# Side-chain replacements in a minibinder against a Coriobacteriia methyltransferase

The target is 3-demethylubiquinone-9 3-methyltransferase from Coriobacteriia, possibly just one domain of it.

Target sequence: MRDNEHSQYQTVLPGDTGAPEYGELQHLVDGLFEDDPKRLVSKIDVLVRADIEGICGDLREVVDLLPGGRYTRRRLCDQMNSIITAHGWGYSYGTVY

Starting binder, 63 residues: SPMTFEAIRQMVIRKYESVNERAAALAAAGLGDEELREDLSEEELREIAERQYREYLKKVAQQ

Co-folded model of the target and the binder:
Amino acid sequence: MRDNEHSQYQTVLPGDTGAPEYGELQHLVDGLFEDDPKRLVSKIDVLVRADIEGICGDLREVVDLLPGGRYTRRRLCDQMNSIITAHGWGYSYGTVY
Amino acid sequence: SPMTFEAIRQMVIRKYESVNERAAALAAAGLGDEELREDLSEEELREIAERQYREYLKKVAQQ
């Protein structure tokens, strides 16, 4: 019979918790497409939204590193996730969808 | 105090200019062979500002 499924089964490595800013990029992405899920957003849209939302530090770098151009939600998330993965930030800050 | 539309409009303009200045610098250094610059009209920049201001006001109203 399996034990309680909680603390006895899981191994939690040092540093397994995400950063306090975990999920902030997902909130940014959600806001960009809330009123029109099919709109295209430019890098300028993303940069201005990040300023308004107070995105700083490592997450700001993800936004700053976006190539110029227009993005569907899918393309924006793919590009952000590529940058996040290249920096090894997936655990700390999450990926976006 | 809440941000005004003009403040957001100026943010949009400054970001647009900054992106294009960087693209020009990269091109001058031979590192960008591409159209890294954003090519947005005044109307498109205003539309961005209007969208961002509308979303900002919604967020403030929910607080």
């Amino acid at each position: 019979m399996r034990d309680n499924e909680h603390s006895q089964y899981q191994t939690v490595l040092p540093g397994d918790t995400g950063a306090p800013e975990y999920g902030e990029l997902q909130h940014l992405v959600d806001g960009l497409f809330e009123d029109d899920p099919k709109r295209l957003v430019s890098k300028i849209d993303v940069l201005v939204r990040a300023d308004i939302e107070g995105i700083c530090g490592d997450l700001r770098e993800v936004v700053d590193l976006l190539p110029g151009g227009r993005y569907t939600r899918r393309r924006l998330c793919d590009q952000m996730n590529s940058i996040i993965t290249a920096h090894g930030w997936g655990y700390s800050y999450g990926t976006v969808y | 105090s809440p941000m005004t539309f003009e403040a957001i409009r100026q943010m949009v303009i400054r970001k647009y200019e900054s992106v294009n200045e960087r693209a020009a610098a990269l091109a001058a250094a031979g590192l960008g062979d591409e159209e890294l610059r954003e090519d947005l009209s005044e109307e498109e920049l205003r539309e961005i500002a209007e969208r961002q201001y509308r979303e900002y006001l919604k967020k403030v109203a929910q607080q």

The site is largely helical. Target I44, L47, V48 and I52 form a hydrophobic strip among the charged D45, R49, D51 and E53, and nearby target loops supply R39, S42, G68 and R70. The binder meets this surface with two helices and their connecting loop.

Every structure and binding effect described here is predicted by computation rather than measured. Each trial is built on and compared with the baseline, meaning the best design so far.

## 1. M11A and Q52L

With M11A and Q52L, the modelled interaction gets much weaker. In the baseline, binder M11 rests on target I52, while binder Q52 hydrogen-bonds to target D45. Alanine has less reach and leucine cannot make those bonds, but the variant has no reliable placement, so either explanation is an inference.

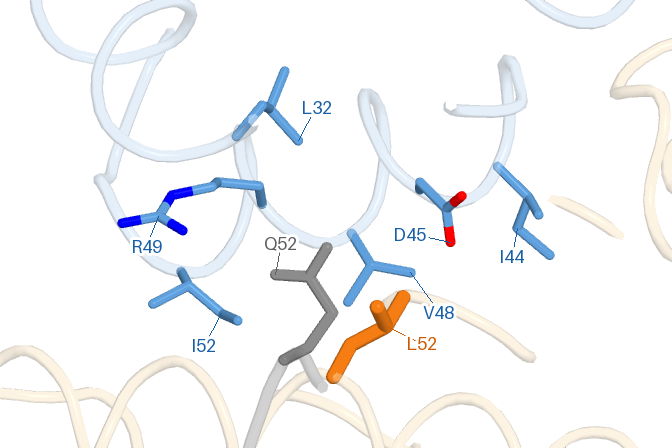
Q52L near target D45, V48 and R49, with the old side chain gray, the new one orange and target residues blue. Throughout, dashed lines are the polar contacts of just the one model drawn; the discussion ignores those that don't recur across predictions.

## 2. E44Y, R51L and R54G

E44Y, R51L and R54G, all in helix 2, greatly weaken the modelled interaction. The pose becomes uncertain, plausibly because the replacements remove the charges behind two salt bridges: binder E44 to target R70, and binder R51 to target D45.

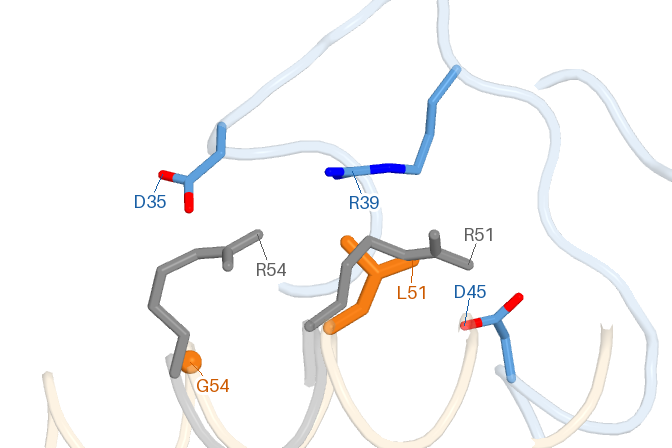
R51L and R54G overlaid on the baseline pose, near target D35, R39 and D45.

## 3. Y16I, Q52K and E55H

Combining Y16I, Q52K and E55H gives a far weaker modelled interaction. Binder Y16 normally covers target I44, and binder Q52 and E55 lie against target R49. A lysine beside that arginine could be repelled, though there is no dependable pose to check.

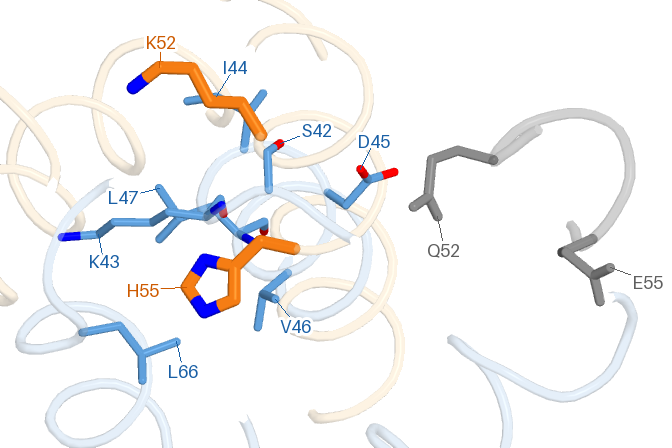
Q52K and E55H overlaid on the baseline pose, with target I44, D45 and L47.

## 4. M11F and E38Q

The modelled interaction weakens sharply with M11F and E38Q. Binder position 11 trades target I52 for V48 and D51. In the binder loop, Q38 keeps target I44 but loses G68 and a hydrogen bond to the G69 backbone. Either replacement could be responsible.

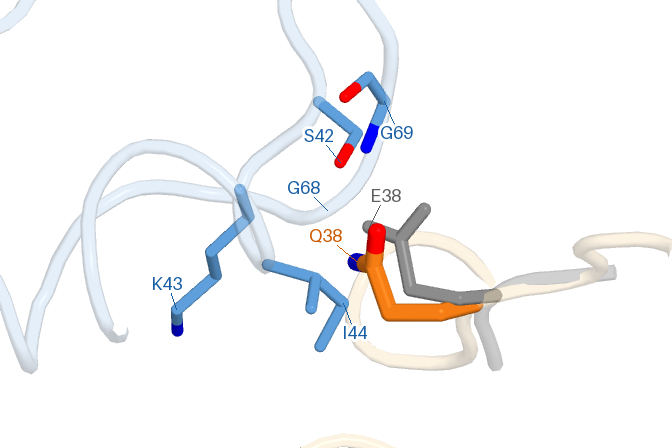
E38Q beside target I44, G68 and G69.

## 5. I8F and E38V

I8F and E38V make the modelled interaction much stronger, and both enter the baseline. In helix 1, F8 spans target V48 and I52, where isoleucine reached only I52. Binder V38 sits against target G68 without the old bond to G69, so that bond appears dispensable. Binder Y56 and K59 also settle onto target I52. Better coverage of the hydrophobic strip is a likely reason, although neither replacement is tested alone.

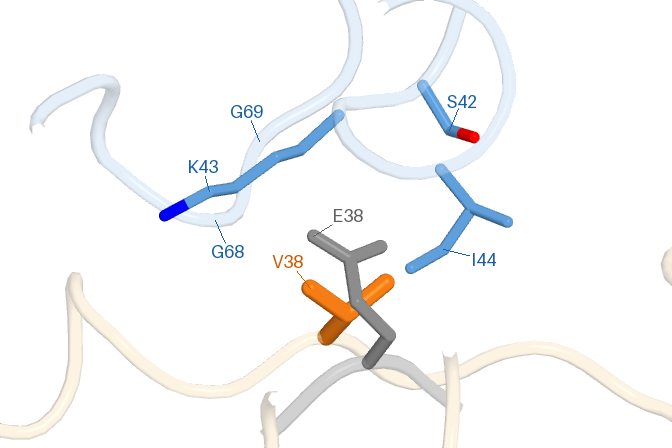
E38V with target K43, I44, G68 and G69.

## 6. R37H, L40F and E55Q

After R37H, L40F and E55Q, the modelled interaction is far weaker. Binder H37 loses a marginal contact with target G68, while binder F40 keeps target S42 and I44 and adds R70. Binder Q55 stays on target R49. The cost may be indirect, since binder Q52 loses hydrogen bonds to the target D45 and R49 side chains, gaining one to the D45 backbone.

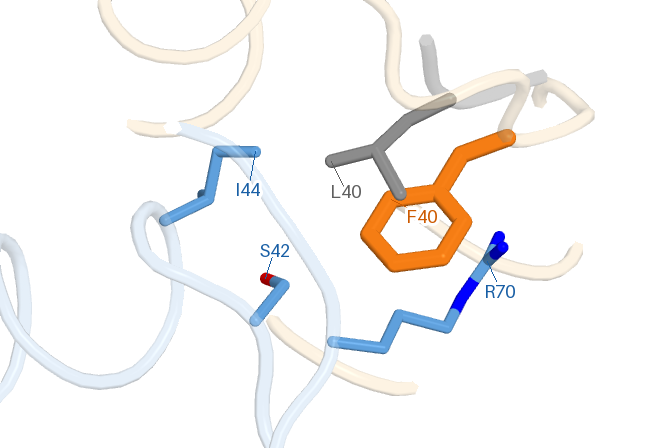
L40F among target S42, I44 and R70.

## 7. Y16V and E35N

Y16V and E35N leave the modelled interaction about the same, and neither is kept. Binder V16 still reaches target I44, suggesting that a ring is optional there. Binder N35 retains its backbone bond to target G68 and adds contact with P67. Meanwhile, binder V19 leaves target I44 and binder L40 leaves target S42, so gains and losses may cancel.

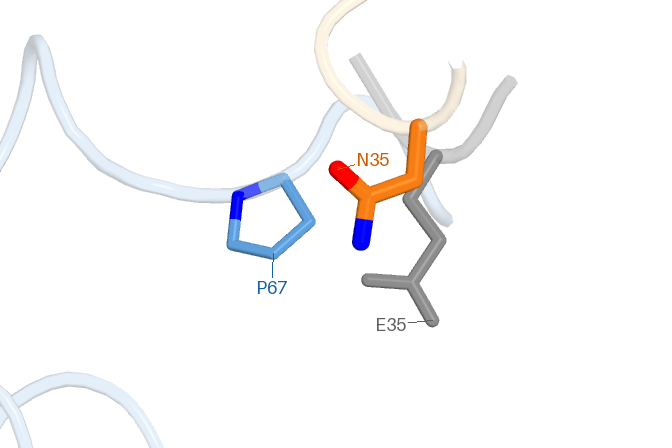
E35N next to target P67.

## 8. E35D, Q52A and E55Y

With E35D, Q52A and E55Y, the modelled interaction is essentially unchanged, so the baseline stays. Binder D35 preserves the backbone bond to target G68. Binder A52 gives up the hydrogen bonds to target D45 and R49, but binder Y55 spreads over target R49, I52 and E53, hydrogen-bonding to E53. The larger tyrosine may compensate for what alanine loses.

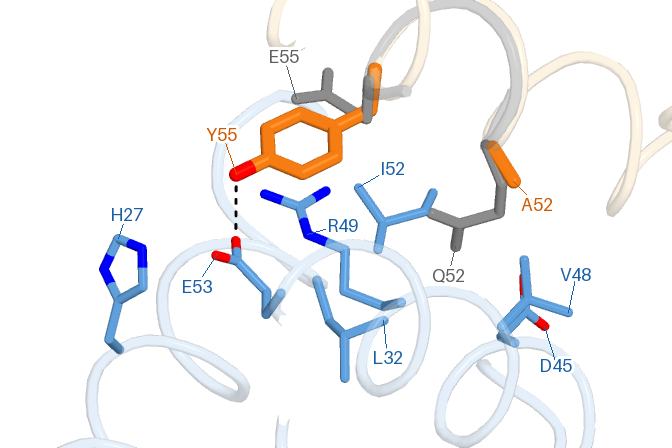
Q52A and E55Y facing target D45, R49, I52 and E53.

## 9. M11V, I48A and Y56N

A much weaker modelled interaction follows M11V, I48A and Y56N. In the baseline, binder I48 covers target I44 and D45, binder Y56 meets target I52, and binder M11 only grazes target V48. Shrinking all three probably removes too much nonpolar surface, though the variant cannot be placed with confidence.

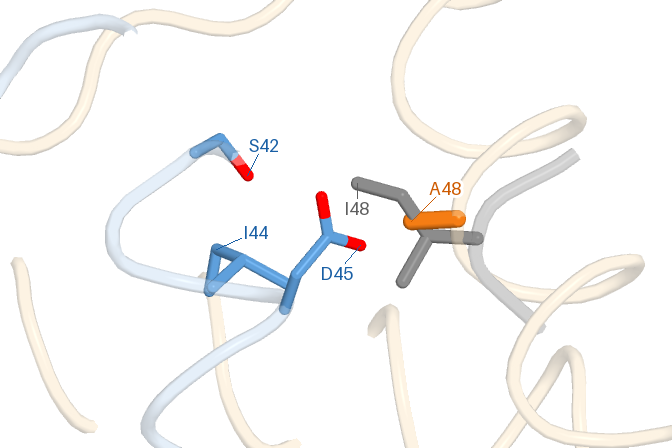
I48A near target S42, I44 and D45.

## 10. V12R, R37L and Q52Y

V12R, R37L and Q52Y weaken the modelled interaction considerably. Binder position 12 exchanges hydrophobic contact with target V48 for a salt bridge to D51. Binder Y52 still hydrogen-bonds to target D45 and R49, and binder L37 makes no lasting contact. The binder shifts, taking its F8 and K15 off target V48, so the new bridge may not repay the disturbed packing.

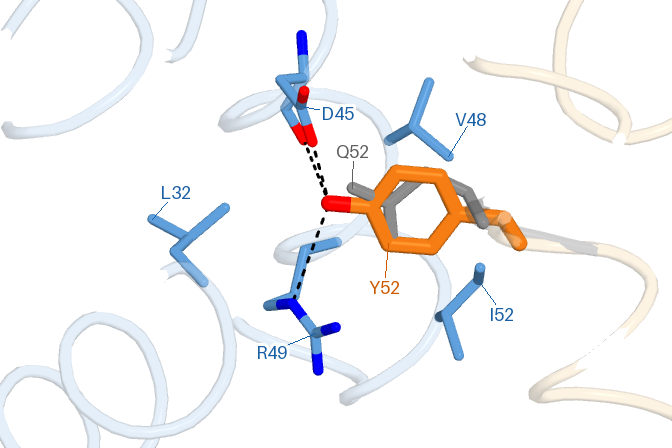
Q52Y against target D45, V48, R49 and I52.

## 11. R37T, L40H and Y56F

The modelled interaction gets far weaker with R37T, L40H and Y56F. Binder H40 hydrogen-bonds to target D45 instead of covering S42 and I44, and binder T37 and F56 have no stable partners. The backbone hydrogen bond between binder D39 and target R70 also disappears, suggesting a less well seated loop.

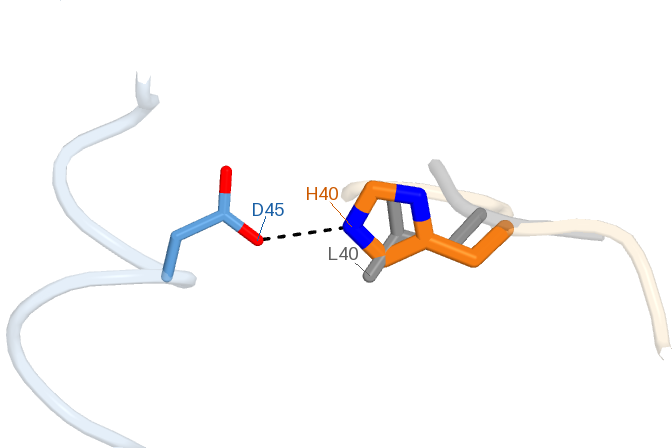
L40H near target D45, with the old binder overlaid on the new pose.

## 12. L40R and Y56R

Introducing L40R and Y56R makes the modelled interaction much weaker. Binder R40 leaves target S42 and I44 for a salt bridge with D45, while binder R56 just brushes target I52. The pose moves, and binder F8 and V12 lose target V48. Here too, a charge pair seems a poor exchange for hydrophobic fit.

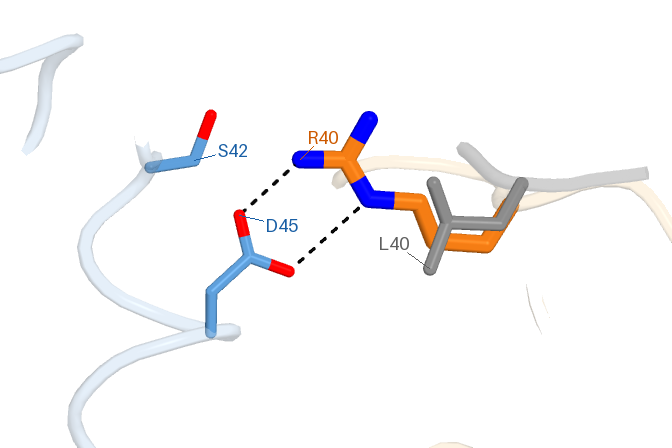
L40R near target S42 and D45, with the old binder overlaid on the new pose.

## 13. R37H, E44D and I48Y

R37H, E44D and I48Y produce a far weaker modelled interaction. Binder D44, one carbon shorter than glutamate, loses the salt bridge to target R70, and binder H37 has no regular partner. Binder Y48 keeps target I44 and hydrogen-bonds to D45, but its bulk may contribute to a shift that separates binder F8 and K15 from target V48.

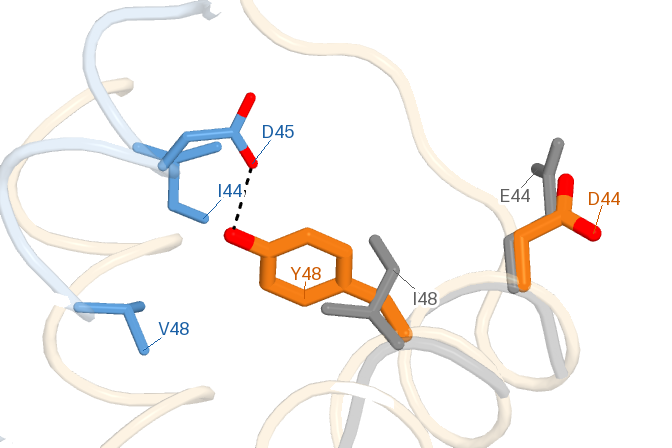
I48Y and E44D with target I44, D45 and V48, the old binder overlaid on the new pose.

## 14. M11A, I48R and Q52L

With M11A, I48R and Q52L, the modelled interaction weakens greatly. Binder A11 loses only a faint contact. Binder R48 pairs with target D45 but abandons I44, and binder L52 trades its hydrogen bonds for contact with target I52. In the altered pose, binder F8 and V12 come off target V48, which probably adds to the cost.

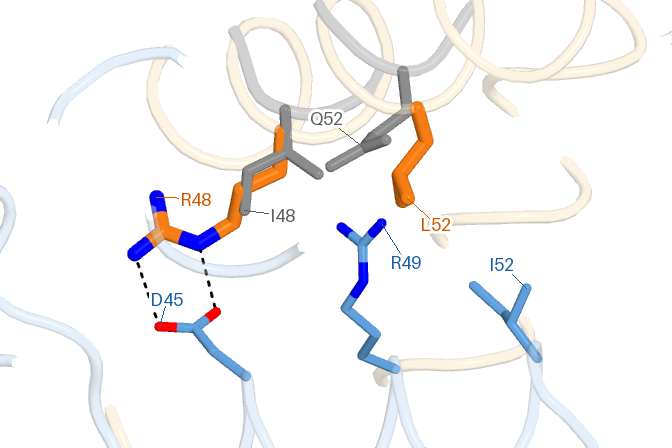
Q52L and I48R with target D45, R49 and I52, the old binder overlaid on the new pose.

## 15. K15W and R51W

K15W and R51W leave the modelled interaction much weaker. Binder K15 ordinarily lies across target L47 and V48 and pairs with D51, while binder R51 pairs with target D45. Tryptophan is bulky and can form neither salt bridge, which may explain why no trustworthy pose emerges.

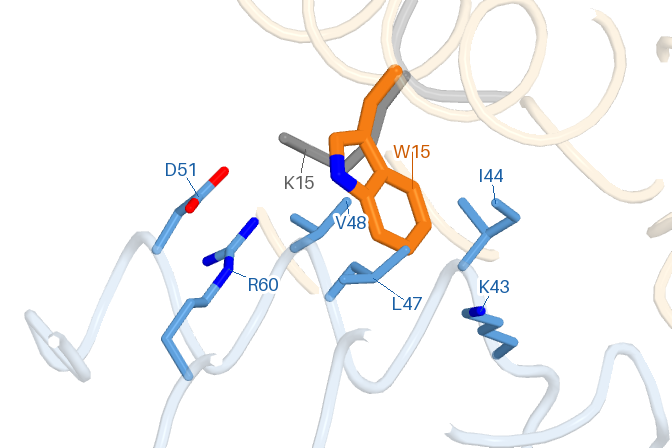
K15W overlaid on the baseline pose, near target L47, V48, D51 and R60.

## 16. D33G, I48V and E55P

The modelled interaction gets stronger with D33G, I48V and E55P, and all three are carried forward. Binder V48 keeps target I44 and D45, binder P55 keeps target R49, and binder G33 has no steady contact, like the aspartate before it. The new contact is between binder L36 and target L65. Glycine might let the loop settle, and shedding two negative charges might suit the site's acidic residues, but the contacts do not single out a cause.

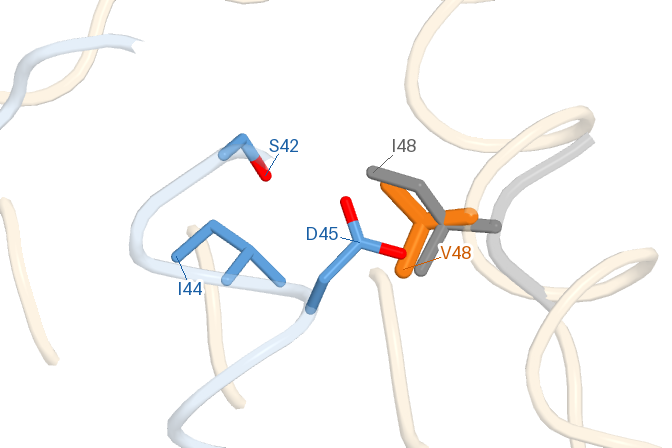
I48V beside target S42, I44 and D45.

## 17. L36M, R37I and K59N

L36M, R37I and K59N make little difference to the modelled interaction and are not kept. Binder M36 still meets target L65, and binder I37 still skims target G68. Binder N59 loses the salt bridge to target E53 but hydrogen-bonds to the target I52 backbone, possibly an even trade.

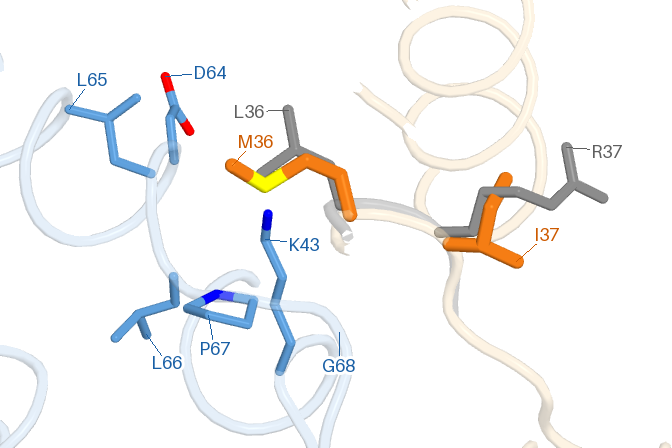
L36M and R37I near target L65, P67 and G68.

## What this target wants from a binder

The best design comes from trial 16 and carries I8F, D33G, E38V, I48V and E55P. Its modelled interaction is much stronger than that of the start, and its interface is confidently predicted.

Final sequence: SPMTFEAFRQMVIRKYESVNERAAALAAAGLGGEELRVDLSEEELREVAERQYRPYLKKVAQQ

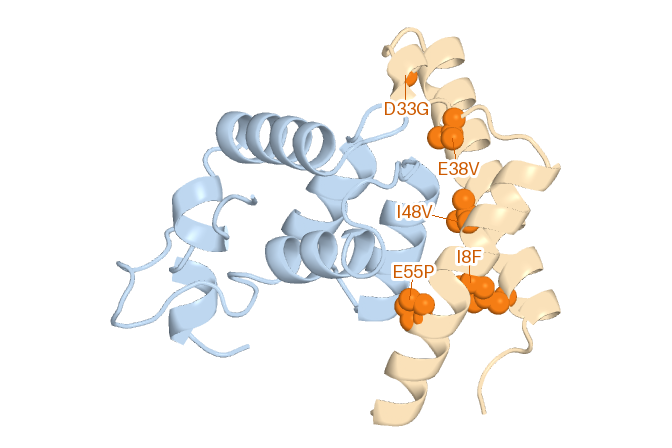
The final complex, with the target pale blue, the binder pale orange and side chains that differ from the start as orange spheres.

The predictions favor close nonpolar coverage of the hydrophobic strip. Binder F8 and V12 put an aromatic ring and a small branched side chain on target V48. Binder Y16, V19, V38, L40 and V48 surround target I44, with aliphatic side chains favored at binder positions 38, 40 and 48. At the edges, binder L36 meets target L65 and binder Y56 meets target I52.

Around that core, they favor long, complementary charged side chains: binder K15, E44 and R51 pair with target D51, R70 and D45, respectively. Backbone hydrogen bonds tie the binder loop to target G68 and R70. Binder Q52 and K59 add polar contacts, though each can be replaced in variants that gain other contacts.

The predictions argue against large or charged residues at binder positions 12, 40 and 48, against removing the salt bridges at 15, 44 and 51, and against trimming several hydrophobic side chains together. Because the replacements come in groups, these are patterns rather than isolated effects. The recurring warning is that every variant that shifts the pose and lifts binder F8 off target V48 has a much weaker modelled interaction, even when it gains a salt bridge.